# Editing a minibinder against N-formylglutamate amidohydrolase

The target is N-formylglutamate amidohydrolase from a Candidatus Lokiarchaeota archaeon, or possibly one domain of it.

Target sequence: MNIVNIQDCFDYERGRIPLIFSVPHGGTYQFENIPDRTSGIYGVDKDTVRLAIDLMENINELFQLNSKDNRTPSYIISKIQRVKIDFNRKESEAFNIKSSLARDIYQYYHNKIHELISFNLDKFKRSLLIDIHGFDKANRPRGFRDVELVLGTNNLETMFKDKISKQDRDKNFRGKIVKKFNELNIPIAPGHPRRREYVLTGGYIVQKYGASRITNSQAIQIEFSDTIRLYDEDLREKTLNSLAHLFFEESNLEQ

Starting binder sequence: SYSDWNPDDFIDRAEELAEQGDLGGLDRLRVAFRAFAAANGIPDETVRRVLANFDDAADDDDR

The structures and binding effects described here all come from computation, and none has been measured.

## Asn53Gln

Asn53Gln seems to diminish predicted affinity sharply. In the starting design, Asn53 on the binder's third helix rests against the target's Arg196 and hydrogen bonds to its backbone. Glutamine keeps the amide but carries it one methylene farther out, and the candidate cannot be placed on the target with confidence. A plausible reading is that the longer, more flexible side chain fits poorly this close to the target's backbone. The starting design remains the best so far.

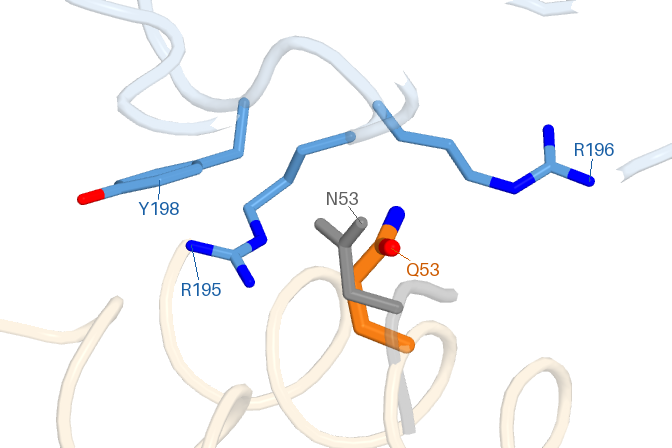
Asn53Gln is shown with the target's Arg195, Arg196 and Tyr198, with the old side chain in gray, the new one in orange and target residues in blue. Each close-up shows one of several predicted models, with close polar atoms joined by dashes; the text goes by what most predictions agree on, which may be fewer bonds.

## Asp8Asn

Against the best design so far, the Asp8Asn candidate is predicted to be a much weaker binder. Asp8, on the binder's first helix, forms salt bridges with the target's Arg145 and Arg195 and a hydrogen bond with its Tyr198. Asparagine has nearly the same shape and can still hydrogen bond, but it is neutral. No reliable complex emerges, which suggests that the negative charge between these arginines matters. The edit is dropped.

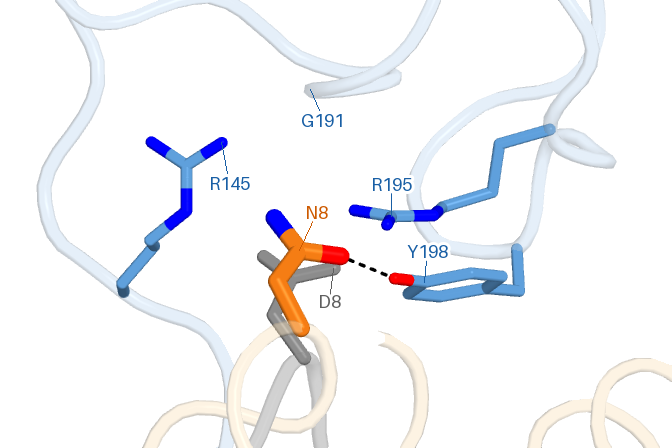
Asp8Asn is shown with the target's Arg145, Gly191, Arg195 and Tyr198.

## Ile11Asp

For Ile11Asp, the predicted consequence for complex formation is a large loss. Ile11, about a turn along the first helix from Asp8, lies against the target's Arg195 and Tyr198. An acid near an arginine can look attractive, but this candidate has no dependable binding mode. Isoleucine probably suits the site because it covers the tyrosine ring and the aliphatic part of the arginine, where a carboxylate would be costly to shield from water. Ile11 stays.

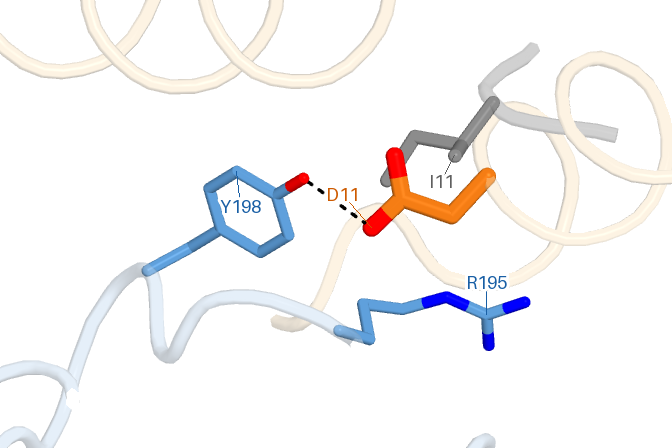
Ile11Asp is shown with the target's Arg195 and Tyr198.

## Pro7Leu

The expected effect of Pro7Leu on affinity is beneficial. Pro7, near the start of the binder's first helix, touches the target's Phe144 and Tyr198. Leucine keeps both aromatic partners, also meets the target's Gly143, and forms a backbone-to-backbone hydrogen bond with that glycine. Proline has no amide hydrogen to donate, so the gain may come from freeing the backbone as well as from the larger hydrophobic side chain.

Other contacts shift too. The binder's Asp8 sits more closely against the target's Tyr198, and its Asp59 gains a backbone hydrogen bond to the target's Lys166. The binder's Ile42 leaves the target's Phe144, and its Asp56 loses a salt bridge to the target's Arg196. This candidate becomes the best design so far.

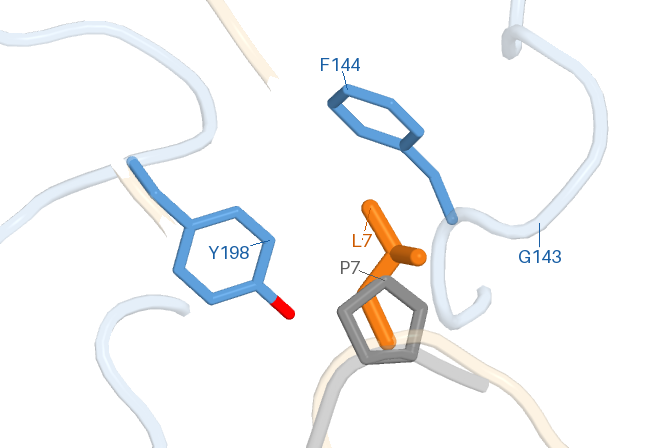
Pro7Leu is shown with the target's Gly143, Phe144 and Tyr198.

## Glu15Asp

Glu15Asp appears to leave predicted affinity about intact. Glu15, on the binder's first helix, forms a salt bridge with the target's Arg195, and the shorter aspartate still reaches it. Elsewhere, the binder's Asp56 recovers its salt bridge to the target's Arg196, with no clear benefit. Position 15 seems to accept either length of acid. The best design so far keeps Glu15.

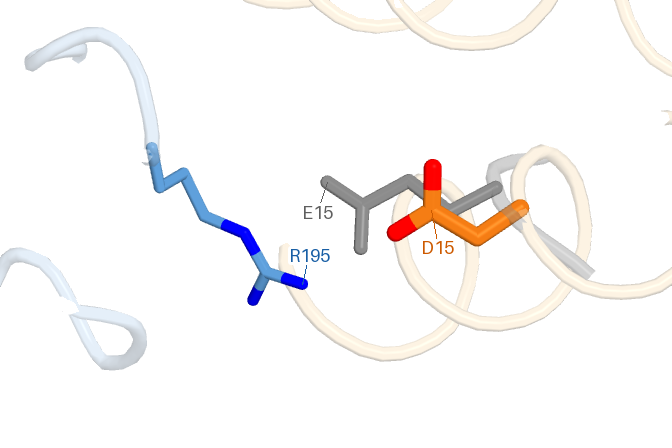
Glu15Asp is shown with the target's Arg195.

## Asp8Ile

Compared with the best design so far, the Asp8Ile candidate is expected to bind far more weakly. The binder's Asp8 now lies against the target's Arg145 and Tyr198, in addition to hydrogen bonding with the tyrosine and pairing with the target's Arg145 and Arg195. Isoleucine offers bulk but no side-chain charge or hydrogen bonding, and the modelled complex becomes unreliable. Together with Asp8Asn, this points to the carboxylate as the feature the site needs. Asp8 is retained.

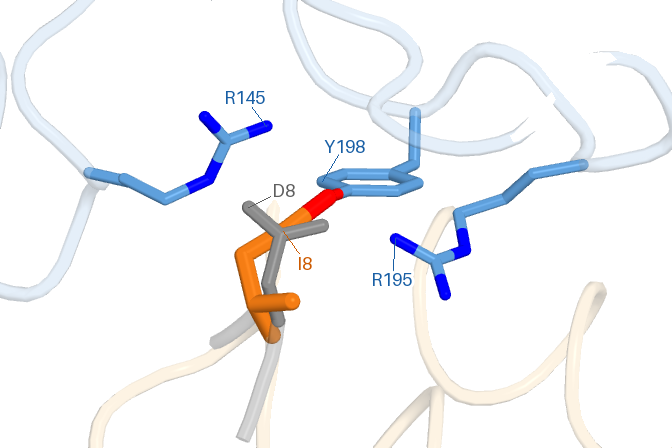
Asp8Ile is shown with the target's Arg145, Arg195 and Tyr198.

## Arg49Trp and Asp56Gln

Arg49Trp and Asp56Gln together bring a large predicted loss in binding. Both sit on the binder's third helix. Arg49 lies against the target's Tyr198, while Asp56 forms a salt bridge with the target's Arg169, a backbone hydrogen bond with its Lys166 and a close contact with its Arg196. The candidate yields no trustworthy placement. The rigid tryptophan may not fit where arginine does, and glutamine gives up the charge that pairs with Arg169, but their effects cannot be separated. Neither edit is kept.

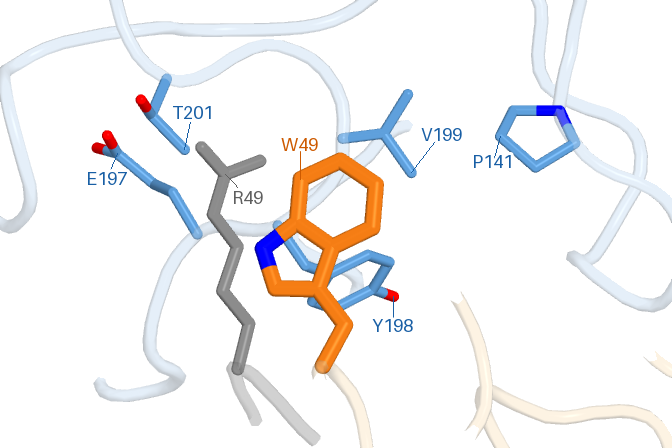
Arg49Trp is shown with the target's Pro141, Glu197, Tyr198, Val199 and Thr201.

## Leu7Tyr and Ile11Met

The expected effect on affinity of Leu7Tyr with Ile11Met is strongly detrimental. On the binder's first helix, Leu7 meets the target's Gly143, Phe144 and Tyr198, and Ile11 meets its Arg195 and Tyr198. After the edits, the binder's position on the target is uncertain. Tyrosine is bulkier than leucine, and methionine is longer and more flexible than isoleucine, so either could upset the fit around Tyr198. Which is responsible is unknown, and both are set aside.

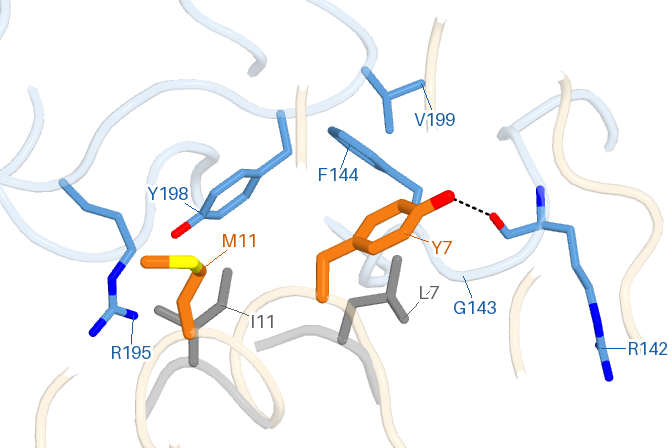
Leu7Tyr and Ile11Met are shown with the target's Arg142, Gly143, Phe144, Arg195, Tyr198 and Val199.

## Asn53Ile

Asn53Ile seems to enhance predicted affinity. The binder gives up the hydrogen bond from Asn53 to the backbone of the target's Arg196, but isoleucine fits against a wider patch formed by the target's Arg195, Arg196 and Tyr198. The binder's Arg49 also gains a hydrogen bond to the backbone of Tyr198, while its Asp8 loses a backbone hydrogen bond to the same residue.

The asparagine's hydrogen bond is apparently dispensable, so its possible loss is unlikely to explain the Asn53Gln result alone. A compact, branched hydrophobe seems to fill this site well, whereas a longer polar side chain does not. With Leu7 and Ile53, this candidate becomes the best design so far.

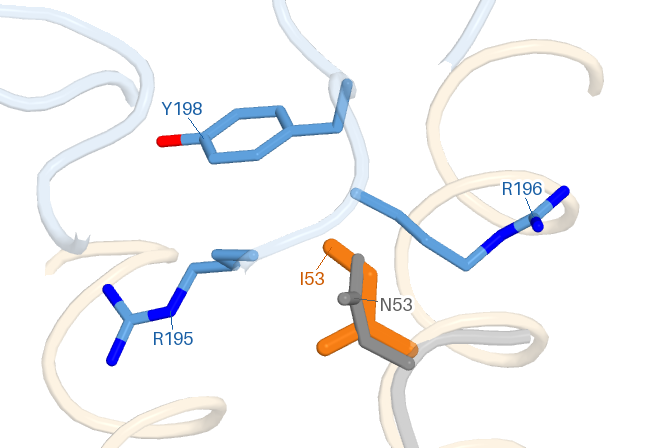
Asn53Ile is shown with the target's Arg195, Arg196 and Tyr198.

## Asp62Tyr

Relative to the best design so far, the Asp62Tyr candidate is predicted to be the weaker binder. Asp62, in the binder's C-terminal tail, touches the target's Lys166. Tyrosine instead lies against the target's Ile164 and Ser165. The new contacts may be poor compensation for removing a negative charge near the lysine, although that aspartate makes no salt bridge in the model. Asp62 stays.

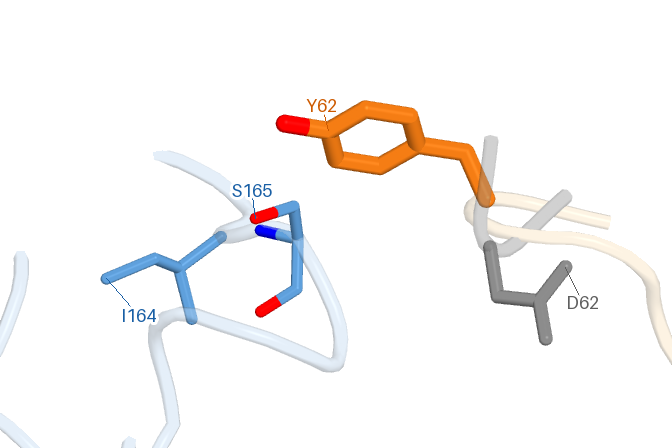
Asp62Tyr is shown with the target's Ile164 and Ser165, with the old binder overlaid on the new pose.

## Asn6Thr

For Asn6Thr, the computed consequence for complex formation is a large loss. Asn6, in the loop just before the binder's first helix, touches the target's Arg145, and threonine does the same. The only contact lost is between the binder's Ile53 and the target's Arg195, which hardly explains so large an effect. Asparagine often caps the start of a helix, and a different geometry here might shift Leu7 and Asp8, but this is conjecture. The edit is not carried forward.

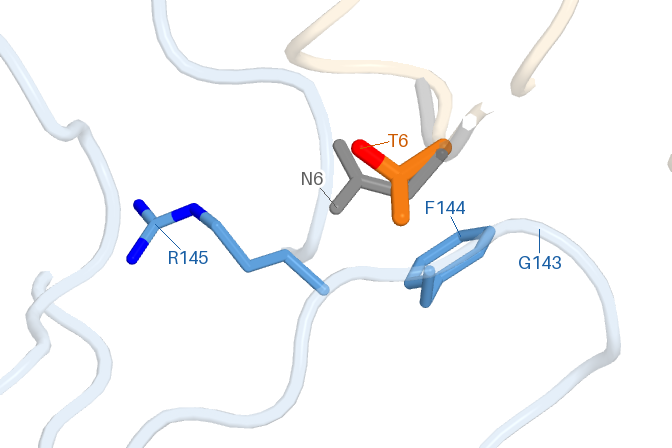
Asn6Thr is shown with the target's Gly143, Phe144 and Arg145.

## Glu15Ser

The expected effect of Glu15Ser on affinity is strongly detrimental. The binder's salt bridge from position 15 to the target's Arg195 disappears, and serine makes no lasting contact in its place. The binder's Ile53 also loses touch with Arg195. Since aspartate is tolerated here and serine is not, the charge probably matters more than the exact length, perhaps because it helps hold the arginine in position. Glu15 is retained.

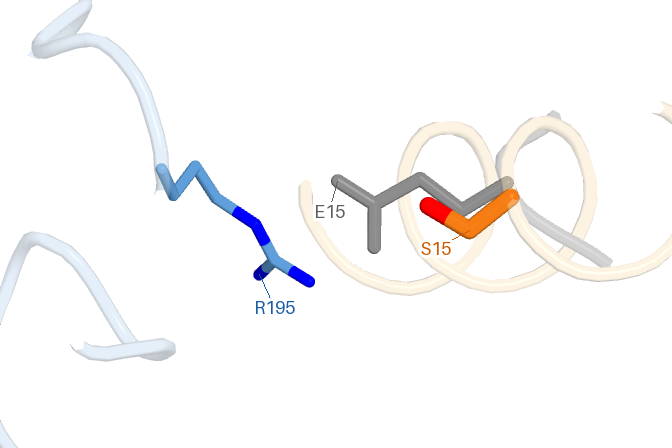
Glu15Ser is shown with the target's Arg195.

## Glu19Arg and Phe33Leu

Glu19Arg and Phe33Leu together appear to enhance predicted affinity. Position 19 is on the binder's first helix and position 33 on its second, and neither contacts the target consistently before or after. The only new contact is between the binder's Asp62 and the target's Ser165, so the interface offers little explanation. An indirect effect through the binder's surface charge or internal packing is possible, and neither edit can be credited alone. Both join the best design so far.

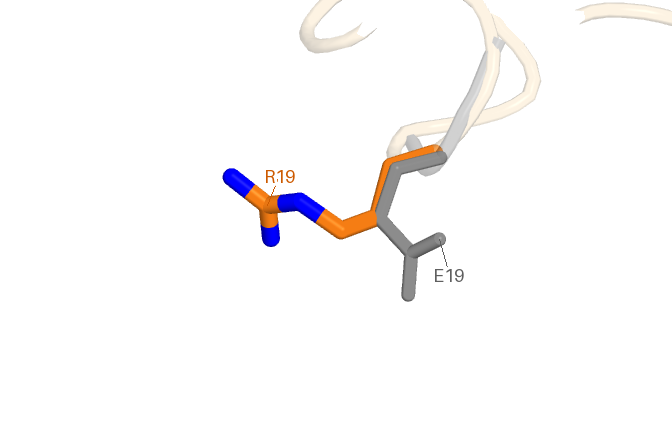
Glu19Arg is shown with no target residue near enough to be drawn.

## Asp56Tyr

Against the best design so far, the Asp56Tyr candidate is expected to bind more weakly. On the binder's third helix, tyrosine preserves the backbone hydrogen bond to the target's Lys166 and lies against its Lys166, Arg169 and Arg196, but the salt bridge to Arg169 is gone. In this basic patch, broader contact seems to be worth less than a complementary charge. That also agrees with the earlier candidate containing Asp56Gln, although its second edit clouds the comparison. Asp56 stays.

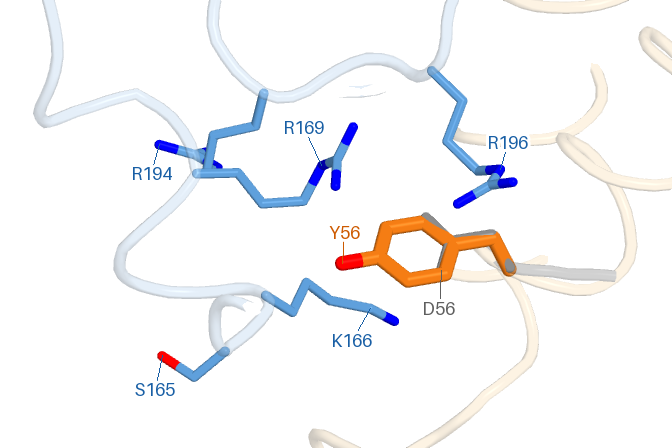
Asp56Tyr is shown with the target's Ser165, Lys166, Arg169, Arg194 and Arg196.

## Asp59Met

Asp59Met makes no appreciable difference to predicted complex formation. Position 59, in the binder's tail, keeps its backbone hydrogen bond to the target's Lys166, which plausibly explains why such a different side chain is tolerated. Nearby, the binder's Asp61 comes against Lys166 while its Asp62 leaves the target's Ser165. With no clear gain, Asp59 is kept.

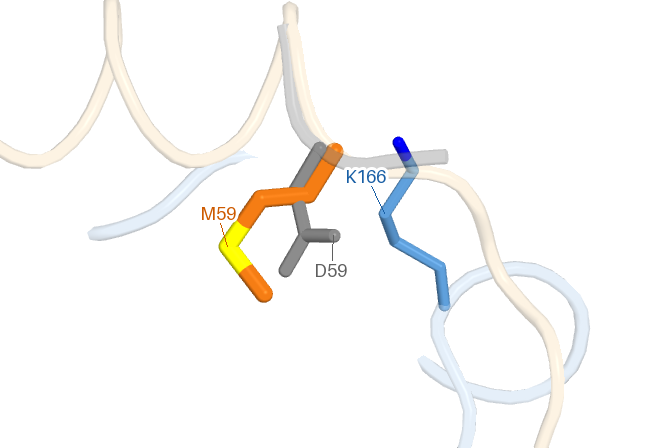
Asp59Met is shown with the target's Lys166.

## The final design

The best design overall carries Pro7Leu, Glu19Arg, Phe33Leu and Asn53Ile. It is predicted to bind far better than the starting design, and its interface is modelled with confidence.

Final binder sequence: SYSDWNLDDFIDRAEELARQGDLGGLDRLRVALRAFAAANGIPDETVRRVLAIFDDAADDDDR

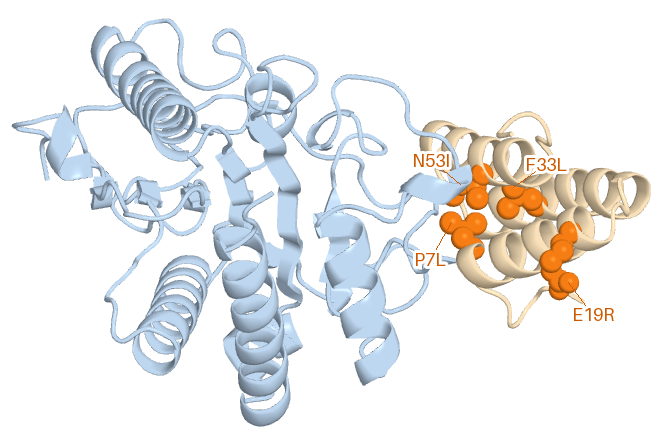
The whole final complex is shown with the target in pale blue, the binder in pale orange and the side chains that differ from the start as orange spheres.

## What this target wants from a binder

The predictions favor moderately sized aliphatic side chains around the target's Tyr198, with acids facing the surrounding basic residues. The binder's Leu7, Ile11 and Ile53 cover Tyr198 and neighboring parts of the target's Phe144, Arg195 and Arg196, and Leu7 adds a backbone hydrogen bond to its Gly143. The binder's Arg49 and Val50 also lie against Tyr198, though neither is tested alone.

For charge, the predictions favor Asp8 between the target's Arg145 and Arg195, either acid at binder position 15 for Arg195, and Asp56 for the target's Arg169. The binder's Asp12 also pairs with Arg195 but is untested. Asn6 and Asp62 are worth preserving, as is the combination of Arg19 and Leu33, for less certain reasons. Position 59 appears more forgiving.

The predictions argue against removing the charge at binder positions 8, 15 or 56, placing aspartate at 11 or glutamine at 53, and combining Tyr7 with Met11 or Trp49 with Gln56. No candidate that introduces an aromatic side chain is predicted to bind better, even where the ring finds new contacts.